Client: The target is a NusG family transcription termination/antitermination protein from Massilicoli timonensis, and the design is a 67-residue minibinder.

Target sequence: MNWYILYCLKWKMDKLVKQLNQHDGIDAFVPQLEYYRRDIDGYAYKPLFANYVFVKASIDQRSFDLLLSHMIEVRDDIIAQLKYEEVSALREEEVRLLEQLLDDSHVLRMSKAVLKENRAKVYEGPLKRFEKNIKKVDKHNRLAYLDIAFMNREIQAGLVITG

Starting design: MEKLIIEVLKELAELMMLRGTFNDERVEKKEAEFEEKVKDKTPEEVDEYVSKLREIVRELEEKRKKQ

Backbone model:
Amino acid sequence: MNWYILYCLKWKMDKLVKQLNQHDGIDAFVPQLEYYRRDIDGYAYKPLFANYVFVKASIDQRSFDLLLSHMIEVRDDIIAQLKYEEVSALREEEVRLLEQLLDDSHVLRMSKAVLKENRAKVYEGPLKRFEKNIKKVDKHNRLAYLDIAFMNREIQAGLVITG
Amino acid sequence: MEKLIIEVLKELAELMMLRGTFNDERVEKKEAEFEEKVKDKTPEEVDEYVSKLREIVRELEEKRKKQ
């Protein structure tokens, strides 16, 4: 399975994703972050990575580029394809990290934890496997800051303390 | 093409070329600025600006390859 990243302006992203997904063996998506909104005391979703369309595909880079070139209605909406030194868009460890964090709907869900000895003990959600990587918790905004880098930025994910 | 809009596109292109811009408000703010500046333009005019953005990004990529 290969991963590709397309850079696209946000108002063009929905059409691009829809048309990519019309092709067999293509799973295009915009990863979502589930986050807490204090103003409504509820949860909402926003893109985890601004302007990036992620594509999981069984086809190789050359075949993928050819596919894009034939998508006349959307090919001009693609600003750039992220190609790190003409290899893949993501390193192997980055792919594994995304697969562990995102659910089947491509959402980084809120995790749930209890406090024990001033440490978050995660009992539900994607951060369960990353307890040791939680360096800070913002209880007010229900947000965990991880010491894991992805694309040169530290990861932030939802975390609520329930006990 | 309006020079102020082209300057916004140049700034946006530079930000887009930074790999790993995770949850970066700079990209979001610059894109919102572009949206505001083109809200009164026709779809065809907007497409011309988008085409210019692609050109700017391609030029930046070519410069990096020559280094």

How does it sit?

Consultant: Every structure and outcome here is a prediction, untested by experiment. The binder's first helix sets Met16 against target Tyr7 and Ile79, and the following loop lays Phe22 against target Leu48, Phe49 and Arg153. Its second helix covers target Trp11, and its third meets target Asp76 and Ile79. Each round is compared with the working design, the best so far.

Client: True or false: the loop substitution Phe22Tyr would cost some binding.

Consultant: False; predicted binding is retained. The ring trades target Leu48, Phe49 and Arg153 for Met151, while binder Asn23 picks up Arg153, perhaps compensating. The starting design stays.

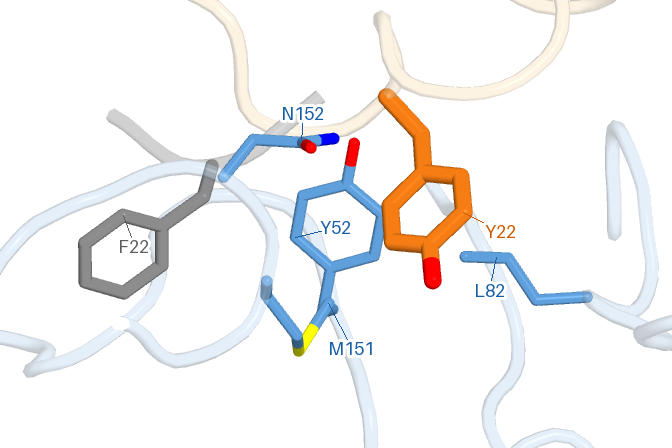
Phe22Tyr near target Met151, with the old binder overlaid on the new pose: old side chain gray, new orange, target residues blue. Dashes in these pictures mark polar contacts in a single prediction; only those that persist from model to model count as bonds in the text.

Client: Does Glu31Asp, in the second helix, strengthen binding?

Consultant: No, predicted binding is about level, so Glu31 stays. Glutamate lies along target Leu9, Lys10 and Trp11, hydrogen-bonding to Asn51 and the Lys10 backbone. The shorter aspartate keeps only Asn51 but adds a bond to target Tyr7, apparently a fair exchange.

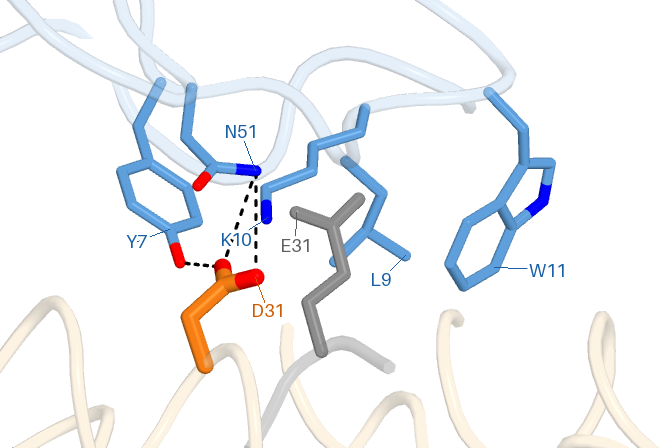
Glu31Asp with target Tyr7, Lys10 and Asn51.

Client: Suppose we swap in Glu35Ile, further along that helix. An upgrade?

Consultant: More of a wash in the predictions, and it is not kept. The salt bridge to target Lys10 goes, the Trp11 contact remains, and binder Val27 reaches target Tyr7. That bridge seems dispensable.

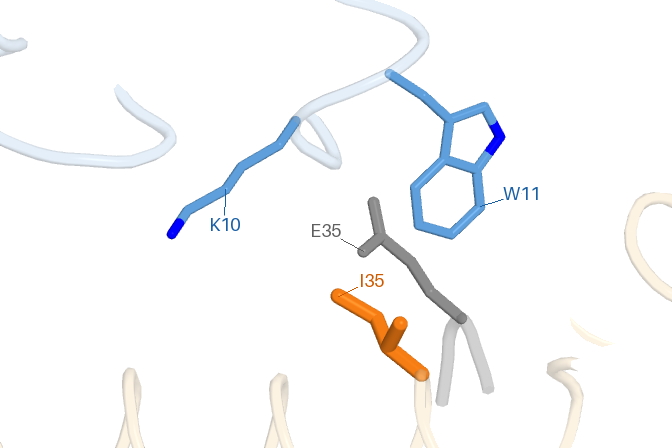
Glu35Ile beside target Lys10 and Trp11.

Client: In what direction, if any, would Leu12Phe move binding?

Consultant: Upward, by prediction, so it enters the working design. From the first helix, leucine only grazes target Leu9, whereas phenylalanine rests against it. The larger ring probably buries more nonpolar surface.

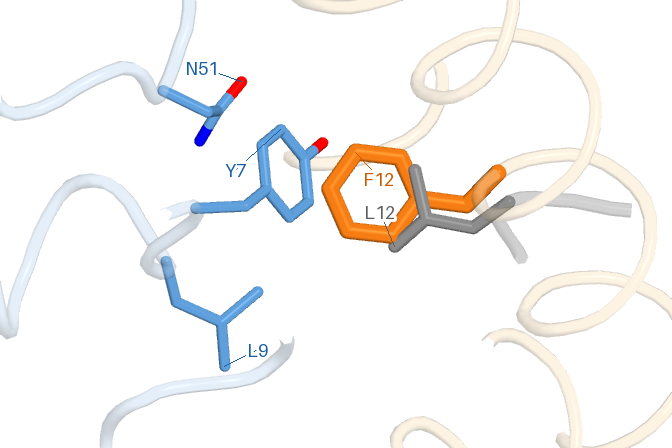
Leu12Phe with target Tyr7, Leu9 and Asn51.

Client: Should the loop variant Arg19Pro bind worse than the working design?

Consultant: No, it is predicted to bind better, and we keep it. Arginine touches target Met151, bonds to the Ala89 backbone and pairs with Glu94, but sits near the similarly charged Arg91. Proline makes no lasting contact. Binder Phe22 exchanges target Leu48 for Tyr52 and Arg153, and binder Asn23 bonds to the Leu48 backbone. Proline may favor a better loop shape, and removing the repulsion may help.

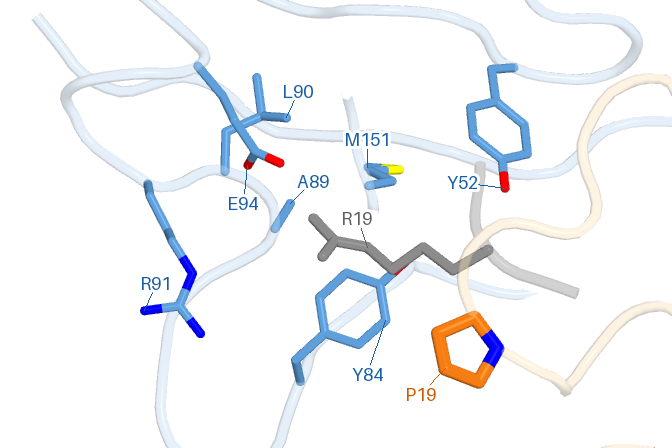
Arg19Pro with target Ala89, Arg91, Glu94 and Met151.

Client: Suppose Phe22His were present. Would this be a poorer binder?

Consultant: Yes, a poorer one in the predictions. Histidine keeps target Phe49 and Arg153, hydrogen-bonding to the latter, but loses Tyr52 and Phe150. A smaller, polar ring probably suits this aromatic patch less well, so Phe22 stays.

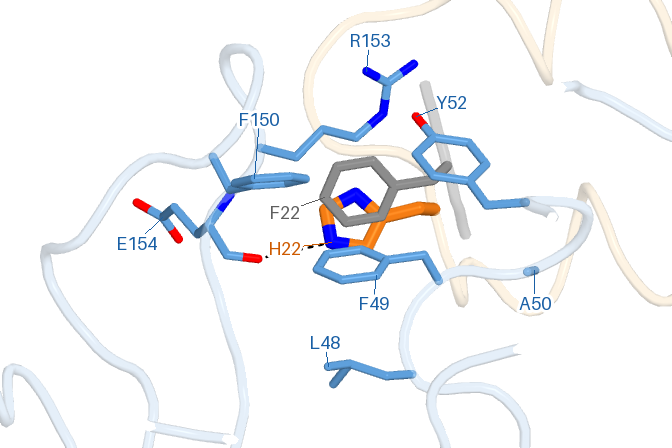
Phe22His among target Phe49, Tyr52, Phe150 and Arg153.

Client: True or false: Leu53Gln, in the third helix, would cost binding.

Consultant: True, a large loss is predicted. Leucine lies against target Leu9 and Ile79, where a polar amide would probably be costly to bury. The variant cannot be placed reliably, so its contacts are unknown, and we drop it.

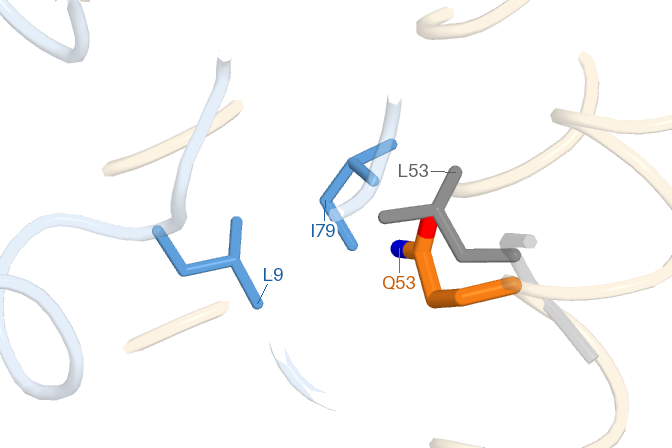
Leu53Gln overlaid on the earlier design's pose, beside target Leu9 and Ile79.

Client: Does Phe12Trp bring stronger binding?

Consultant: No, predicted binding roughly matches the working design, which stands. Both rings touch target Tyr7 and Leu9, and tryptophan adds a hydrogen bond to Tyr7. However, the pose shifts and binder Phe22 leaves target Phe49, Phe150 and Arg153 for Ile5 and Phe54, possibly offsetting any gain.

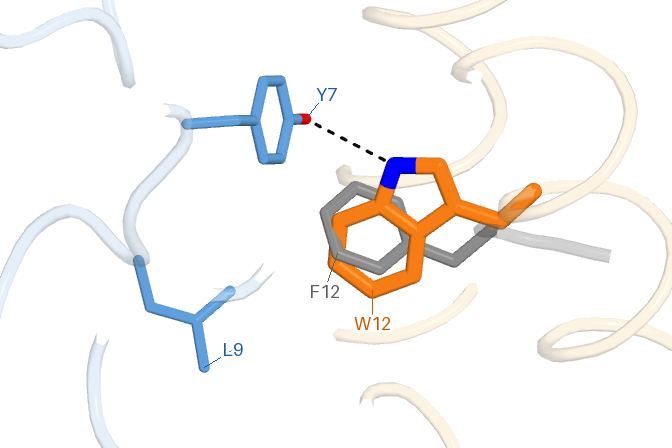
Phe12Trp against target Tyr7 and Leu9.

Client: Would Phe34Trp/Glu61Lys, in the second and third helices, be an upgrade?

Consultant: No, a steep predicted downgrade, and both are dropped. The ring at 34 moves from target Trp11 to Leu9, which binder Phe12 loses. Either residue at 61 only brushes target Ala80. Crowding around Leu9 is plausible, but neither substitution can be blamed alone.

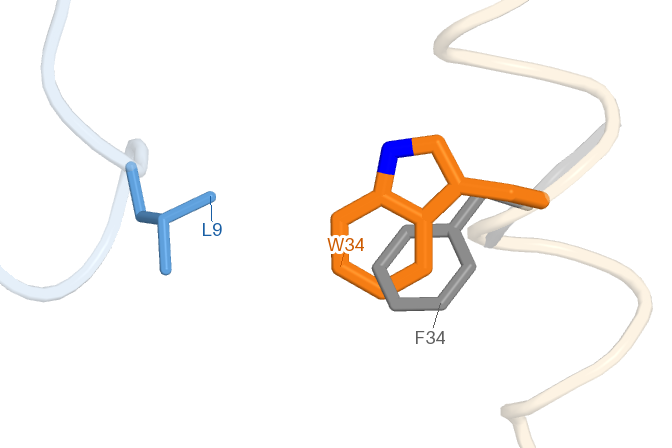
Phe34Trp near target Leu9, with the old binder overlaid on the new pose.

Client: Which way would Val57Ile, in the third helix, move binding?

Consultant: Sharply downward, by prediction, so Val57 stays. Both residues touch target Ile79, yet binder Phe22 loses target Phe150, and binder Asn23 loses its bonds to the target backbone at Leu48 and Ala50. The extra carbon may nudge the binder enough to disturb its loop.

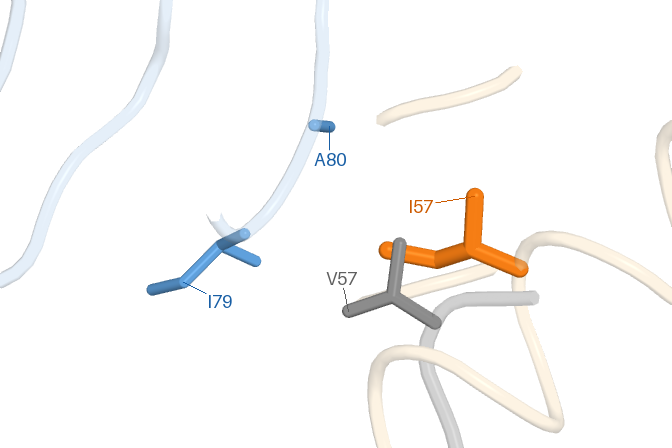
Val57Ile beside target Ile79 and Ala80.

Client: Should Leu53Phe/Leu60Ala, both in that helix, bind worse?

Consultant: No, better binding is expected, and both are carried forward. Phenylalanine meets target Leu9 and Ile79, as leucine does, while position 60 has no persistent target contact either way. The ring may fill the space more fully, but the credit belongs to the pair.

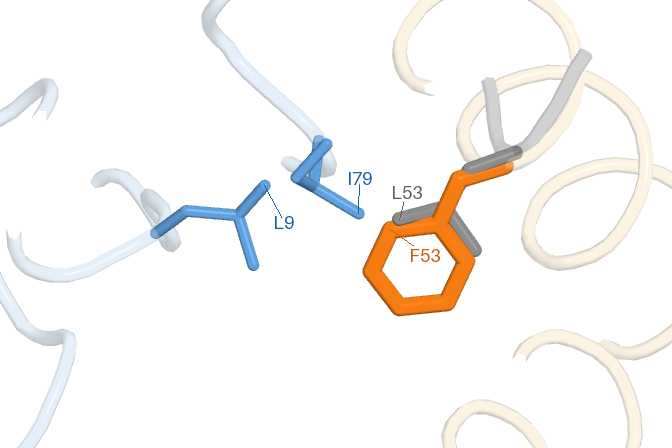
Leu53Phe against target Leu9 and Ile79.

Client: With Met16Arg in the first helix, would the binder be poorer?

Consultant: No, it is predicted to be better, and this becomes the working design. Arginine gives up methionine's contact with target Ile79 but keeps Tyr7, adding a hydrogen bond to Tyr52 and a backbone-mediated one with Arg153. Binder Leu18, Gly20 and Thr21 gain contacts with target Arg153, Glu154 and Gln156, respectively. A long chain with a polar tip seems to suit these tyrosines.

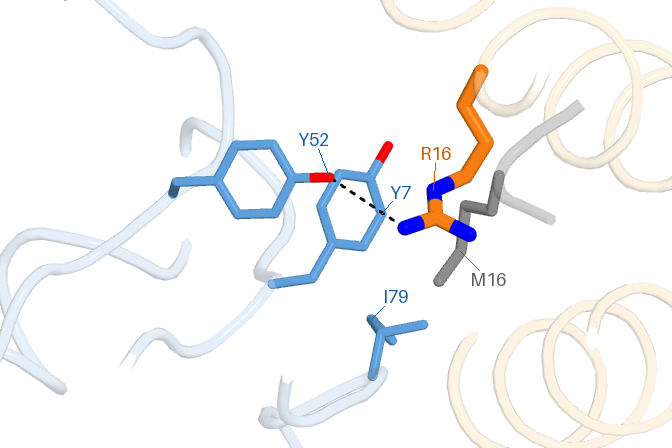
Met16Arg with target Tyr7, Tyr52 and Ile79.

Client: True or false: Asp24Asn, in the loop, would cost binding.

Consultant: True, predicted binding falls greatly, so Asp24 stays. Neither residue holds a target contact in this design. Binder Phe34 loses target Leu9, but the contacts do not explain so large a drop.

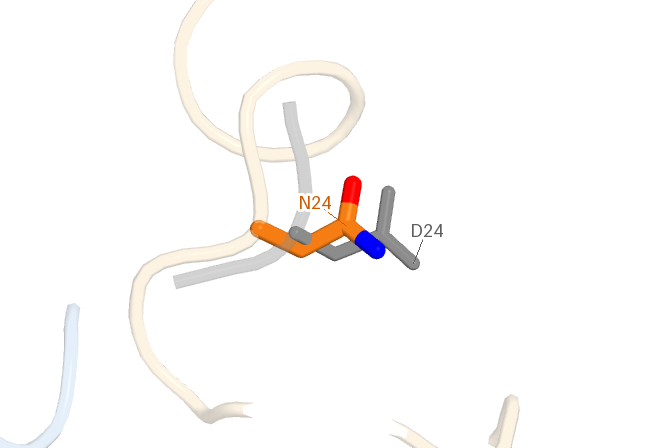
Asp24Asn, with no target residue close enough to draw.

Client: Does Glu35Leu give stronger binding?

Consultant: No, predicted binding weakens, and it is dropped. Leucine touches target Trp11 as glutamate does, while target Leu9 loses binder Phe34 and gains binder Val50. With isoleucine neutral earlier, extra nonpolar character here appears to buy nothing.

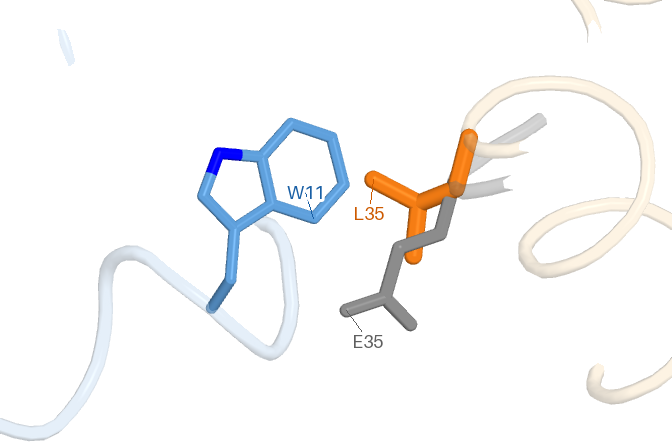
Glu35Leu beside target Trp11.

Client: Would Phe22Tyr be an upgrade on the current working design?

Consultant: No, a predicted downgrade, so Phe22 stays. Phenylalanine now nestles among target Phe49, Tyr52, Phe150, Met151 and Arg153, and tyrosine keeps only Arg153. The hydroxyl, tolerated at the start, may not fit the ring's more enclosed setting.

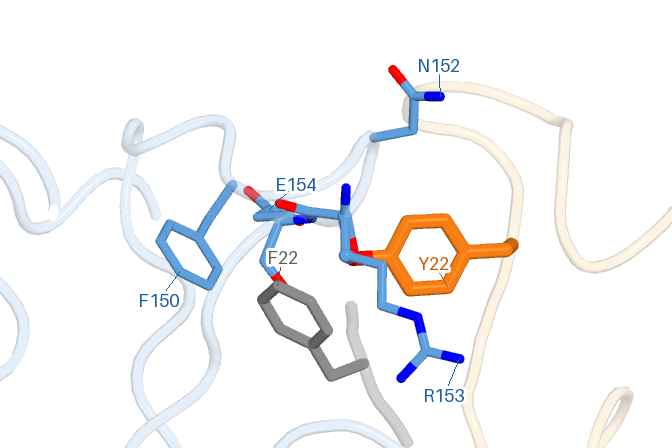
Phe22Tyr near target Phe150 and Arg153, with the old binder overlaid on the new pose.

Client: Where would Phe53Tyr take binding?

Consultant: It stays about put in the predictions, so we keep Phe53. Tyrosine preserves the contacts with target Tyr7, Leu9 and Ile79 and hydrogen-bonds to Tyr7, though binder Phe34 loses Leu9. Unlike glutamine, it retains a large nonpolar body, which probably explains the tolerance.

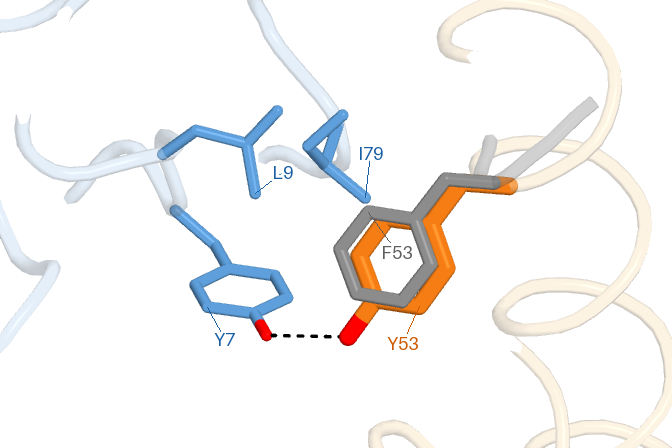
Phe53Tyr with target Tyr7, Leu9 and Ile79.

Client: Should Arg16Lys bind worse?

Consultant: Yes, it is expected to, and Arg16 stays. Lysine keeps the contacts with target Tyr7 and Arg153 but loses the hydrogen bond to Tyr52. The charge is unchanged, so arginine's reach and bonding geometry seem to matter.

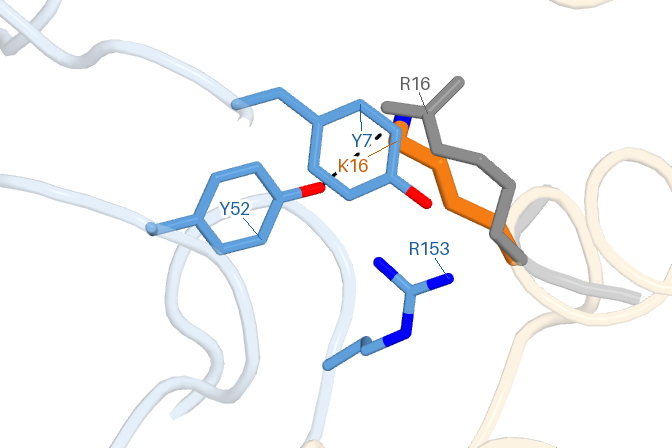
Arg16Lys with target Tyr7, Tyr52 and Arg153.

Client: Would Glu35Trp make a poorer binder?

Consultant: Yes, a poorer one by prediction, so Glu35 stays. Tryptophan adds target Leu9 to the Trp11 contact, but binder Phe34 loses both. The big ring appears to displace its neighbor.

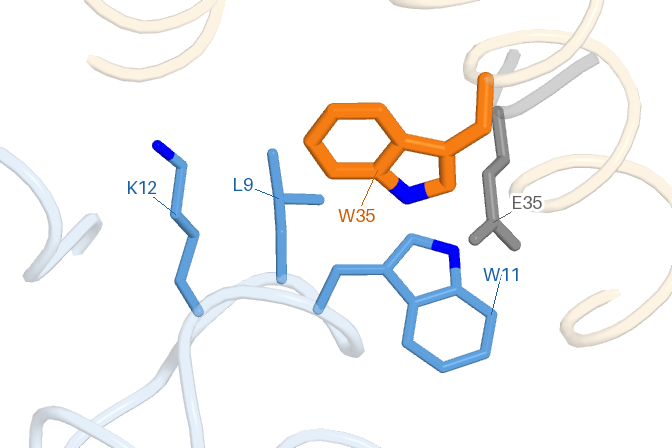
Glu35Trp with target Leu9, Trp11 and Lys12.

Client: True or false: Gly20Phe, in the loop, would cost binding.

Consultant: True, the predicted loss is large, and Gly20 stays. Glycine bonds backbone to backbone with target Glu154, whereas phenylalanine merely skims Asn152, Arg153 and Glu154. Binder Leu18 also loses target Arg153, and binder Phe22 loses target Met151. The loop probably needs glycine's small size or flexibility.

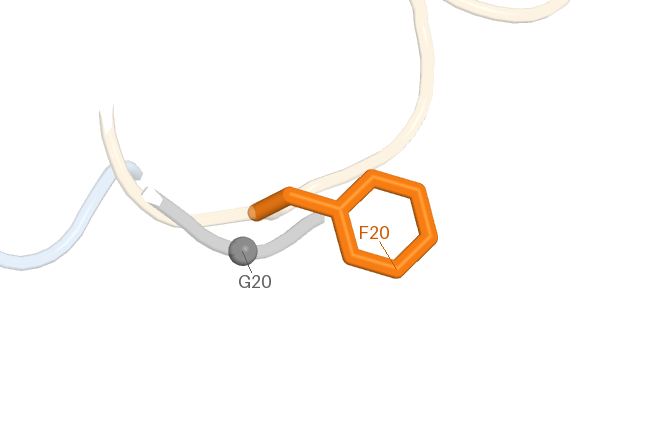
Gly20Phe, with no target residue close enough to draw.

Client: Which design comes out best?

Consultant: The one carrying Leu12Phe/Met16Arg/Arg19Pro/Leu53Phe/Leu60Ala. It is predicted to bind far better than the start, with a confidently modelled interface.

Final design: MEKLIIEVLKEFAELRMLPGTFNDERVEKKEAEFEEKVKDKTPEEVDEYVSKFREIVREAEEKRKKQ

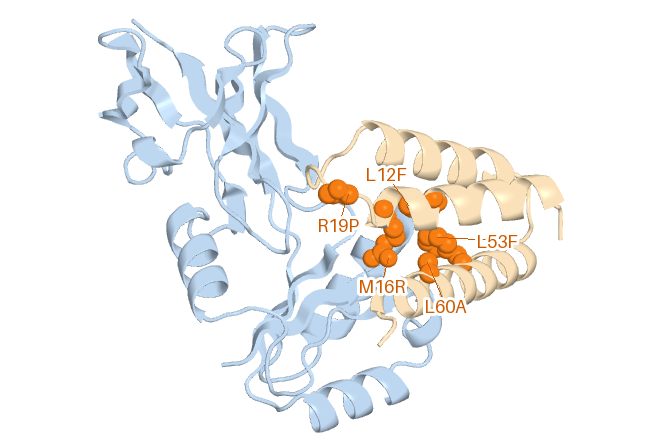
The final complex, target pale blue and binder pale orange, with side chains that differ from the start as orange spheres.

Client: So what does this target want from a binder?

Consultant: The predictions favor nonpolar cover over target Tyr7, Leu9 and Ile79: an aromatic ring at binder position 12, a large hydrophobic side chain at 53, and the compact valine at 57. Binder Phe34 covers target Leu9 and Trp11, with Glu31 hydrogen-bonding nearby, though aspartate also serves. At 16 they favor arginine, reaching target Tyr52.

In the binder's loop, they favor proline at 19, glycine at 20 for backbone pairing with target Glu154, and phenylalanine at 22 for the patch around target Phe49, Tyr52 and Phe150. Asp24 is worth keeping, for reasons that remain unclear.

They argue against polar rings at 22 in the refined loop, glutamine at 53, lysine at 16, extra bulk at 20 or 57, leucine or tryptophan at 35, and the Phe34Trp/Glu61Lys pair. An added hydrogen bond is no guarantee of better predicted binding, especially when contacts are lost elsewhere.